# Nanobody variants against an octopus CS domain-containing protein

The target was a CS domain-containing protein from Octopus, possibly a single domain of it.

Target sequence: MSNSTMEVKEPESVITEEIDLLTVRVNLSIPGLHVKKSFMPFTKQKPHNAKVSVKFEERRLEVDVIIEKKNVNYQFKIKKLPGAIIDCAEQYEKDKIILTLTKKAEESWVASLDDGLETDI

Starting nanobody: EVQLVESGGGLVKPGGSLRLSCAASGFISGVHLRFWFRQAPGKEREFVSAIRKDGVTYYADSVKGRFTISRDNAKNSLYLQMNSLRAEDTAVYYCVTVILSNNLVSTYWGQGTLVTVSS

Modelled complex:
């Protein structure tokens, strides 16, 4: 087979943190992700060297990051979140994607997060 | 600092309508998501409706088709049009705004406005 098949990887690390009863932060370590610095502080910039897809449903989350120059596809998929969400915000830094999940209800996921998020991979 | 002030609550008969407003004090930047929550006497606070920065709206099943969330970004205002009101809609209604800036999440709650639906 030719060298056209991308290597599928999970993020180097996944760190989850409950910020409050409405909000959970997920930090995905994605080596090789590049983001240009904006002249306007705090603006959100998409990576210039990767194709990023973040999709979510009520209790599902799917992240795909394709870095063509490295022939790699980082994947992070959660088939069942501990509770329902209504939003997933994306922020990008060098080698990192920061997701902010907003819950549909005030509730704590701390017990579930101690066990880690359940993934499809 | 952001303070949110709700208004428009009051006493209304079943089948009636009310329009809630939420005004923000000060400058708001980085608004990501805005909500209406409500809390009936003796119950936990519950989700009513949300509007995302991109305009997508969400509703609890119990209010779908009767309530409409909207906003006026020029006025930093959030609204909830409540039609066909029922006794079970009686609650204190809270405006909530989530601001996302520089990896900081800030969630602001208003003090609430009372809606009473009674014959």
């Amino acid at each position: 087979m030719s060298n056209s098949t991308m290597e599928v990887k999970e993020p180097e690390s996944v760190i989850t943190e409950e910020i409050d009863l409405l909000t959970v932060r997920v930090n995905l370590s994605i080596p090789g992700l590049h983001v240009k610095k904006s002249f306007m502080p705090f603006t959100k910039q998409k990576p210039h060297n990767a194709k990023v897809s973040v999709k979510f449903e009520e209790r599902r989350l799917e992240v795909d990051v394709i870095i063509e120059k490295k022939n790699v596809n980082y994947q992070f998929k959660i088939k069942k979140l501990p509770g329902a969400i209504i939003d997933c915000a994306e922020q990008y830094e060098k080698d990192k994607i920061i997701l902010t999940l907003t819950k549909k209800a005030e509730e704590s996921w701390v017990a579930s997060l101690d066990d880690g998020l359940e993934t499809d991979i | 600092e952001v303070q949110l002030v709700e208004s428009g609550g009051g006493l209304v008969k079943p089948g009636g309508s009310l329009r809630l407003s939420c005004a923000a004090s000060g400058f708001i930047s980085g608004v990501h998501l805005r909500f209406w929550f409500r809390q009936a006497p003796g119950k936990e606070r519950e989700f009513v409706s949300a509007i995302r920065k991109d305009g997508v709206t969400y509703y609890a099943d119990s209010v779908k088709g009767r309530f409409t969330i909207s906003r006026d970004n020029a006025k930093n205002s959030l609204y909830l049009q409540m039609n066909s009101l029922r006794a079970e809609d009686t609650a204190v209604y809270y405006c909530v705004t989530v601001i996302l800036s520089n990896n900081l999440v800030s969630t602001y709650w208003g003090q609430g406005t009372l809606v009473t639906v009674s014959s």

Nothing was measured at the bench: all structures and effects on binding are a model's predictions.

## p.Asn102Leu

The first mutation replaced Asn102 in the nanobody's CDR3 with leucine (numbering is sequential along each chain). The starting design had no reliable placement on the target, so the asparagine had no assignable contacts. Predicted affinity fell. The variant could not be placed reliably either, which left the result without a structural explanation, and the starting design remained the current lead.

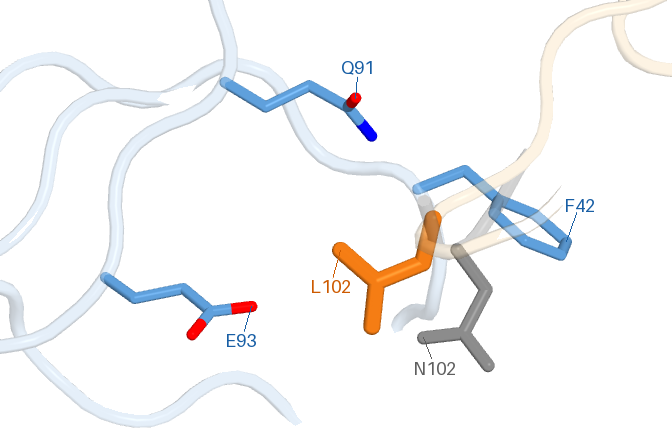
The p.Asn102Leu site, with the old side chain in gray, the new one in orange and target Phe42, Gln91 and Glu93 in blue. In every panel, a dashed line is a polar contact in that particular model; the text counts only contacts that most of the models share.

## p.His32Ser

His32 in CDR1, likewise without assignable contacts, was changed to serine. This was predicted to strengthen binding, and the variant became the current lead. The complex now had a defined arrangement, in which Ser32 hydrogen-bonded to Asp87 on a target strand. A hydroxyl is a good donor for a carboxylate, and the histidine ring may also have fitted this surface poorly.

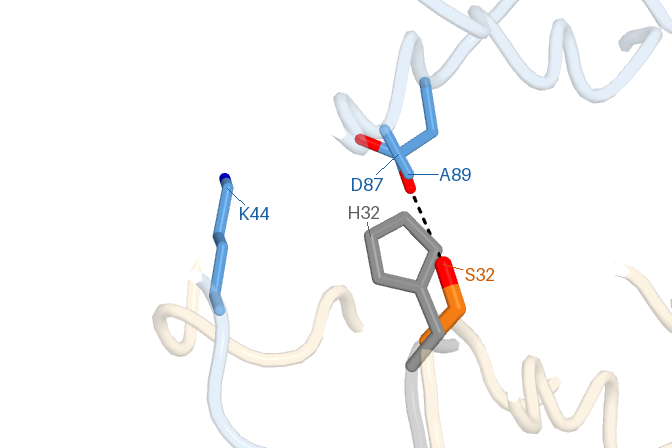
The p.His32Ser site with target Lys44, Asp87 and Ala89.

## p.Asn103Asp

Aspartate replaced Asn103 in CDR3, which had hydrogen-bonded to target Glu93, rested against target Ile98 and made a backbone hydrogen bond to target Arg25. Predicted binding was reduced, and the mutation was dropped. The model no longer settled on a binding mode. Aspartate keeps the shape of asparagine but trades the amide's hydrogen-bond donor for a negative charge, probably a poor match for the target glutamate.

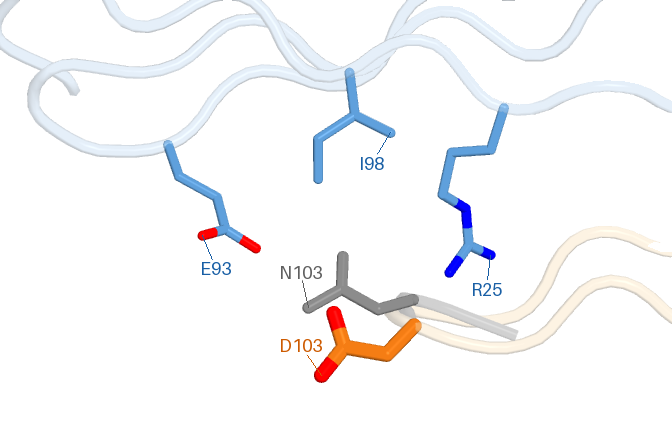
The p.Asn103Asp site with target Arg25, Glu93 and Ile98.

## p.Arg52Tyr

Arg52 in CDR2, which lay against target Asp87 and formed a salt bridge with it, was mutated to tyrosine. Predicted affinity fell sharply, so arginine stayed. No dependable complex emerged. A neutral, rigid ring cannot reproduce the ion pair, and its loss was the likely cost.

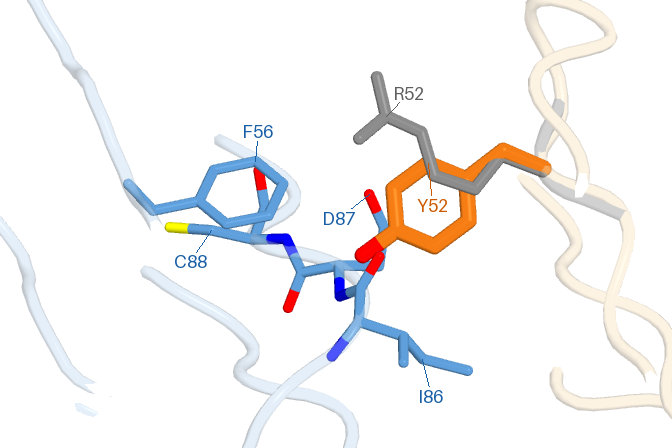
The p.Arg52Tyr variant laid onto the earlier design's pose, with target Phe56, Ile86, Asp87 and Cys88.

## p.Tyr58Trp

Tryptophan was tried in place of CDR2 Tyr58, which both contacted target Ile86 and hydrogen-bonded to its backbone. The mutation was predicted to impair binding severely and was not kept. The nanobody's position became uncertain. Tryptophan is still aromatic, but it is larger and lacks the hydroxyl, so it probably could not combine packing and hydrogen bonding in the same geometry.

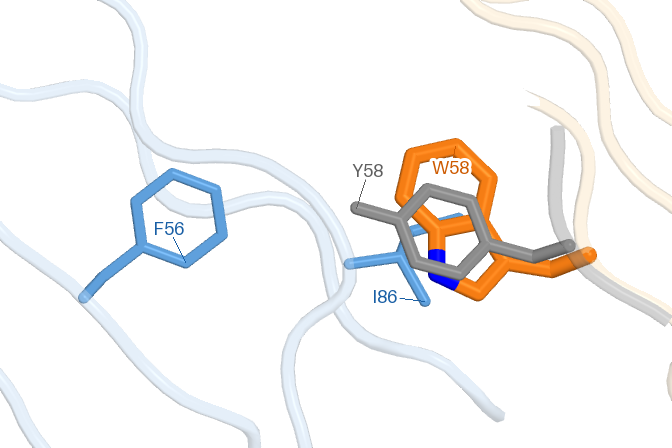
The p.Tyr58Trp site with target Phe56 and Ile86.

## p.Val105Leu

Val105 in CDR3, which sat against the target strand residues Thr23 and Thr100, was lengthened to leucine. Predicted affinity decreased greatly, and the current lead was unchanged. There was no trustworthy structure to inspect, but a site that suited the compact, beta-branched valine may have had little room for a longer side chain.

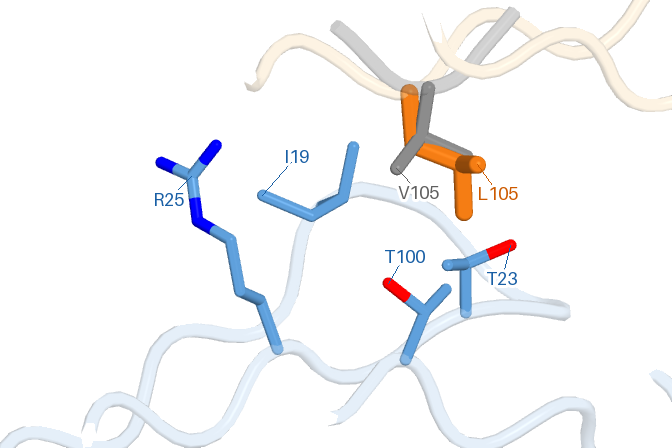
The p.Val105Leu site with target Ile19, Thr23, Arg25 and Thr100.

## p.Val105Glu

The same valine, in contact with target Thr23 and Thr100, was next changed to glutamate. This was predicted to weaken binding, and valine was retained. The variant had no well-defined binding mode. Partly burying a carboxylate would carry a desolvation cost, which the nearby target Arg25 apparently did not offset.

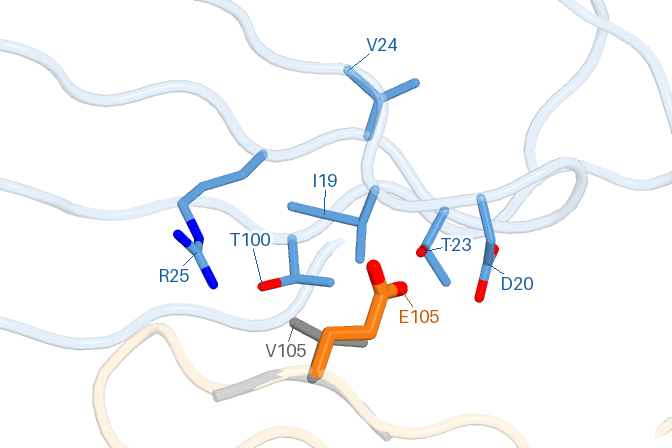
The p.Val105Glu variant laid onto the earlier design's pose, with target residues including Asp20, Thr23, Arg25 and Thr100.

## p.Arg52Met

Methionine replaced the nanobody's Arg52, the salt-bridge and packing partner of target Asp87. Predicted binding was greatly reduced, so the mutation was set aside. The model could not place this variant with confidence. Methionine is long and flexible like arginine, which suggested that the charged, hydrogen-bonding tip mattered more than chain length alone.

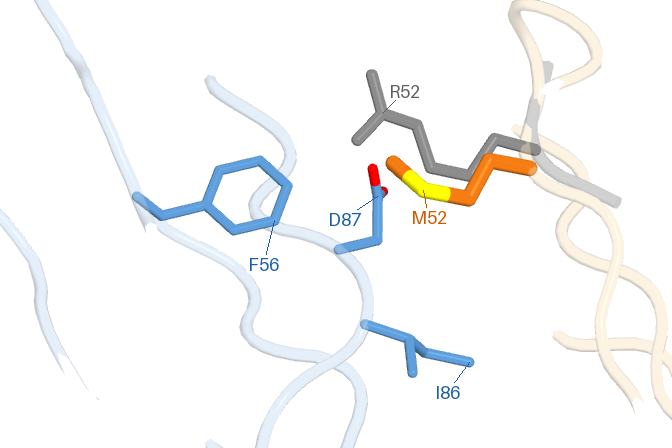
The p.Arg52Met site with target Phe56, Ile86 and Asp87.

## p.Thr107Asp

Thr107 in CDR3, which hydrogen-bonded to target Asp20, became aspartate. Predicted affinity fell steeply, and threonine stayed. No reliable arrangement was found. The mutation would remove a donor and put one carboxylate beside another, plausibly turning an attraction into a repulsion.

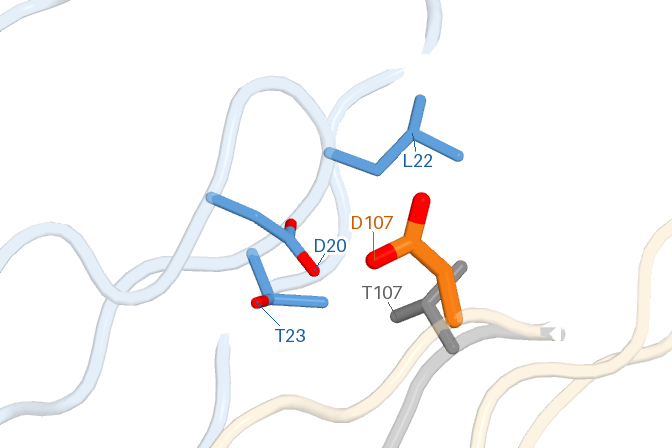
The p.Thr107Asp variant laid onto the earlier design's pose, with target Asp20, Leu22 and Thr23.

## p.Leu100Phe

The nanobody's Leu100, a CDR3 residue resting on the target's Thr100, was changed to phenylalanine. This was predicted to weaken binding substantially and was not carried forward. The variant's contacts could not be established. Both residues are hydrophobic, so the size and rigidity of the ring were the more likely problem.

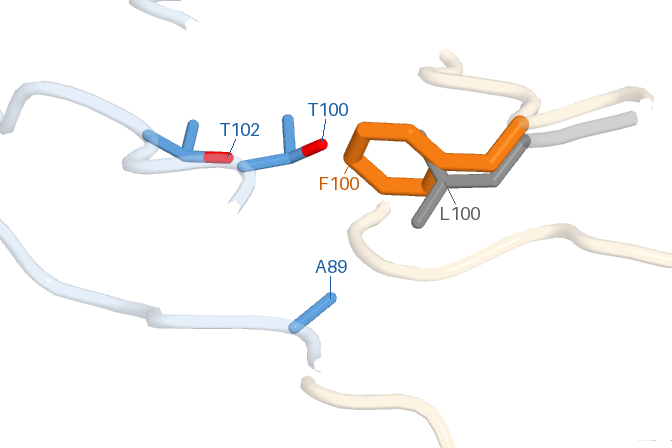
The p.Leu100Phe variant laid onto the earlier design's pose, with target Ala89, Thr100 and Thr102.

## p.Asn103Glu

Glutamate was tried at the nanobody's Asn103, whose target partners were Arg25, Glu93 and Ile98. Predicted affinity decreased, leaving the current lead in place. Glu103 only grazed target Arg25 and kept none of the asparagine's hydrogen bonds, while framework Phe37 lost its contact with target Glu106. As with aspartate, an acid near target Glu93 probably cost a donor and added repulsion.

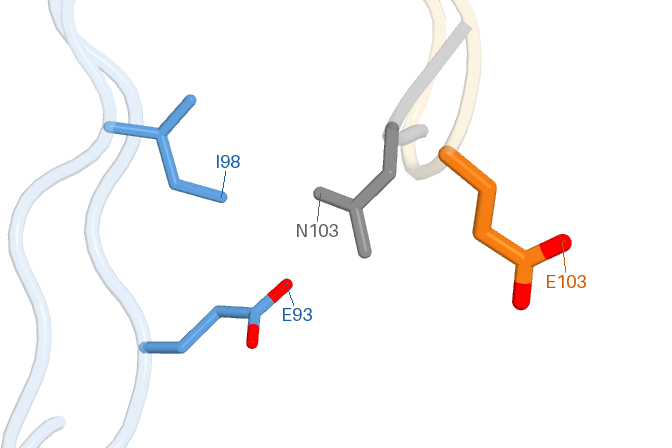
The p.Asn103Glu site with target Glu93 and Ile98.

## p.Leu33Val

Leu33 in CDR1, which contacted target Ile86, Asp87 and Thr102, was shortened to valine. Predicted affinity rose sharply, and this variant, carrying Ser32 and Val33, became the current lead.

Val33 still touched target Asp87 and Thr102, though not Ile86, and over in CDR3, Val105 gained a contact with target Ile19. The shorter side chain may have let the nanobody settle more comfortably against the target strands, so that the benefit reached beyond the mutated position.

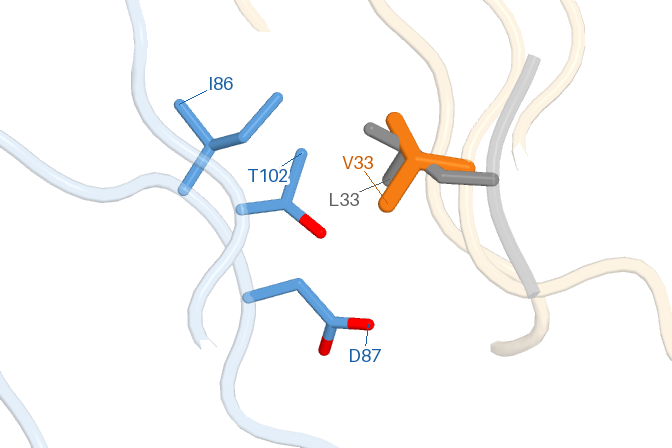
The p.Leu33Val site with target Ile86, Asp87 and Thr102.

## p.Val105Leu with Ser32 and Val33

Leucine was tried again at the nanobody's Val105, which now contacted target Ile19 as well as Thr23 and Thr100. It was predicted to impair binding markedly, and valine was kept. Leu105 reached the same target residues, and the nanobody's Leu100 even gained a contact with target Gln91. The contacts therefore did not explain the loss, although the same result in both backgrounds pointed to a preference for valine's shape.

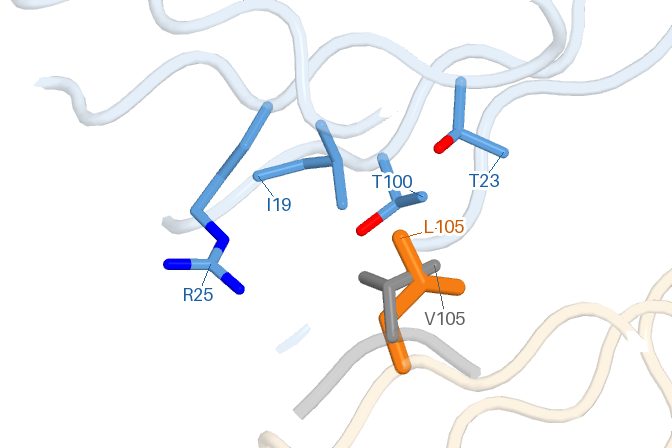
The p.Val105Leu site with target Ile19, Thr23, Arg25 and Thr100.

## p.Ser32Asp

Ser32 in CDR1, hydrogen-bonded to target Asp87, was mutated to aspartate. Predicted binding was much reduced, and the mutation was discarded. Asp32 made no consistent contact with the target, and CDR3 Asn102 lost a backbone hydrogen bond to target Gln91. Repulsion from target Asp87 was the likely cause, and it may have disturbed the neighboring loop too.

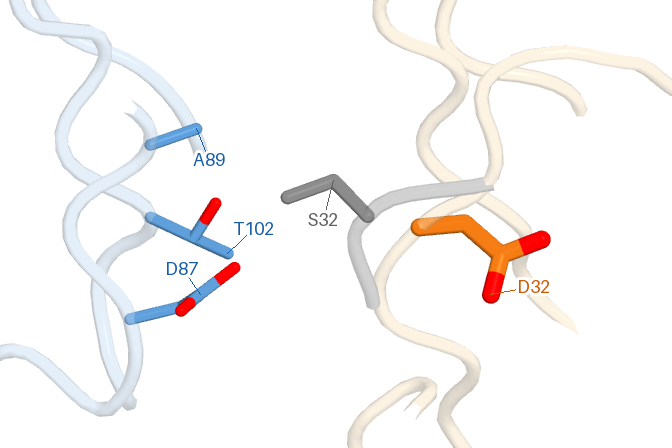
The p.Ser32Asp site with target Asp87, Ala89 and Thr102.

## p.Arg52Met with Ser32 and Val33

Methionine was revisited at the nanobody's Arg52. In the current lead, this arginine hydrogen-bonded to the backbone of target Ile86, in addition to its packing and salt bridge with target Asp87. Predicted affinity again fell by a wide margin, so arginine remained. The complex lost its defined arrangement, presumably because methionine could supply neither polar interaction.

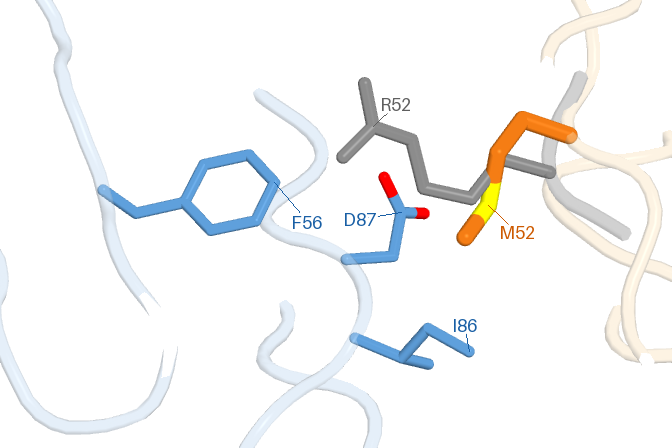
The p.Arg52Met site with target Phe56, Ile86 and Asp87.

## p.Val33Ile

Val33 in CDR1, lying against target Asp87 and Thr102, was enlarged to isoleucine. This was predicted to weaken binding and was not adopted. Ile33 touched target Ile86 and Thr102 but not Asp87. Elsewhere, the nanobody's Leu100 gained a contact with target Gln91, while its Phe35 lost one with target Leu22. Isoleucine, like the original leucine, has one more carbon than valine, and that bulk may have shifted the surrounding packing.

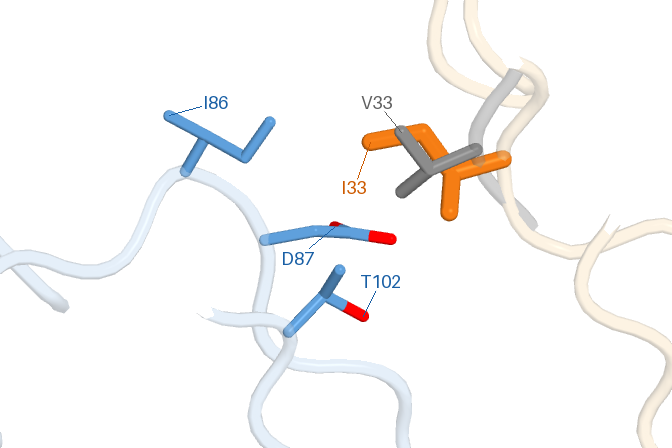
The p.Val33Ile site with target Ile86, Asp87 and Thr102.

## p.Ser32Leu

Leucine replaced the nanobody's Ser32, the hydrogen-bond partner of target Asp87. Predicted binding was improved, making the design with Leu32 and Val33 the current lead.

Leu32 gave up the hydrogen bond and nestled against target Ala89 and Thr100. The nanobody's Leu100 moved its contact from target Thr100 to Gln91, and its Asn103 gained a hydrogen bond to that glutamine as its Asn102 lost a backbone one. Framework Phe37 also reached target Ala105. Covering the methyl groups of alanine and threonine, together with these adjustments, probably outweighed the lost bonds. Serine's earlier advantage over histidine thus seemed not to be simply a matter of being small.

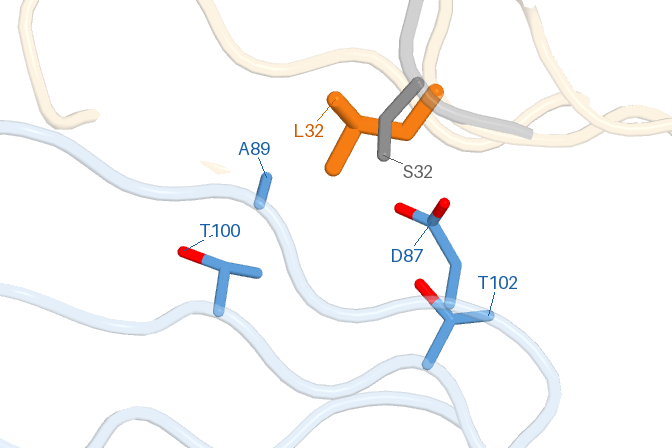
The p.Ser32Leu site with target Asp87, Ala89, Thr100 and Thr102.

## p.Leu104Thr

Leu104 in CDR3, which only brushed target Arg25, was changed to threonine. Predicted binding was essentially unchanged, and the current lead kept its leucine. Thr104 had no persistent target contact, consistent with a peripheral position where neither side chain contributed much.

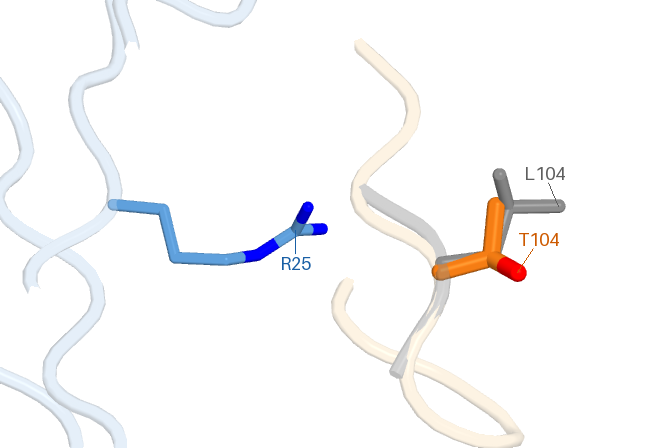
The p.Leu104Thr site with target Arg25.

## p.Val33Ile with Leu32

Isoleucine was retested at the nanobody's Val33, which in this background contacted target Ile86, Asp87 and Thr102. Predicted affinity decreased, so valine stayed. Ile33 kept target Ile86 and Thr102 but again lost Asp87, and framework Phe37 no longer reached target Ala105. In both backgrounds isoleucine cost an aromatic contact elsewhere, suggesting that size at this position affected how the whole binding face sat.

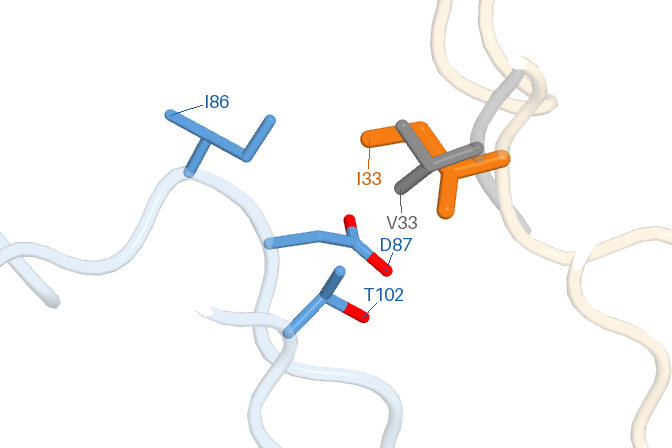
The p.Val33Ile site with target Ile86, Asp87 and Thr102.

## The best-ranked design: p.His32Leu/p.Leu33Val

The best variant in the series differed from the start at two adjacent CDR1 positions. Its predicted binding was greatly improved, and its interface was modelled with confidence.

Final nanobody: EVQLVESGGGLVKPGGSLRLSCAASGFISGVLVRFWFRQAPGKEREFVSAIRKDGVTYYADSVKGRFTISRDNAKNSLYLQMNSLRAEDTAVYYCVTVILSNNLVSTYWGQGTLVTVSS

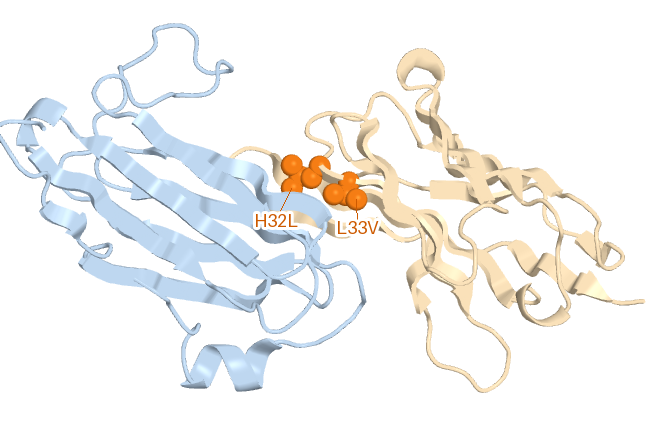
The whole final complex, with the target in pale blue, the nanobody in pale orange and the p.His32Leu/p.Leu33Val side chains as orange spheres.

## What the predictions favored against this target

On the target strands, the predictions favored aliphatic side chains of a particular size. In CDR1, that meant leucine at position 32, against target Ala89 and Thr100, and valine at 33, against target Ile86, Asp87 and Thr102. In CDR3, it meant leucine at 100, beside target Gln91, and valine at 105, against target Ile19 and Thr23.

They also favored hydrogen-bond donors facing the target's acids and backbone. The nanobody's Arg52 paired with target Asp87 and, along with Tyr58, bonded to the backbone of target Ile86. Its Asn103 bonded to target Arg25, Gln91 and Glu93, and its Thr107 to target Asp20.

The rest of the modelled interface was never mutated, so its preferences remained untested. The nanobody's Phe35 contacted target Leu22, Ile86 and Thr102. Framework Phe37, Phe47 and Trp109 covered the target loop from Lys104 to Glu106, and framework Arg45 formed a salt bridge with that glutamate.

The predictions disfavored acidic residues at nanobody positions 32, 103, 105 and 107, the neutral replacements tried for Arg52, and extra bulk at 33, 58, 100 and 105. Only position 104 appeared indifferent, on the evidence of one substitution. Overall, they favored closely fitted hydrophobic packing, with a positive charge or neutral donors opposite the target's carboxylates.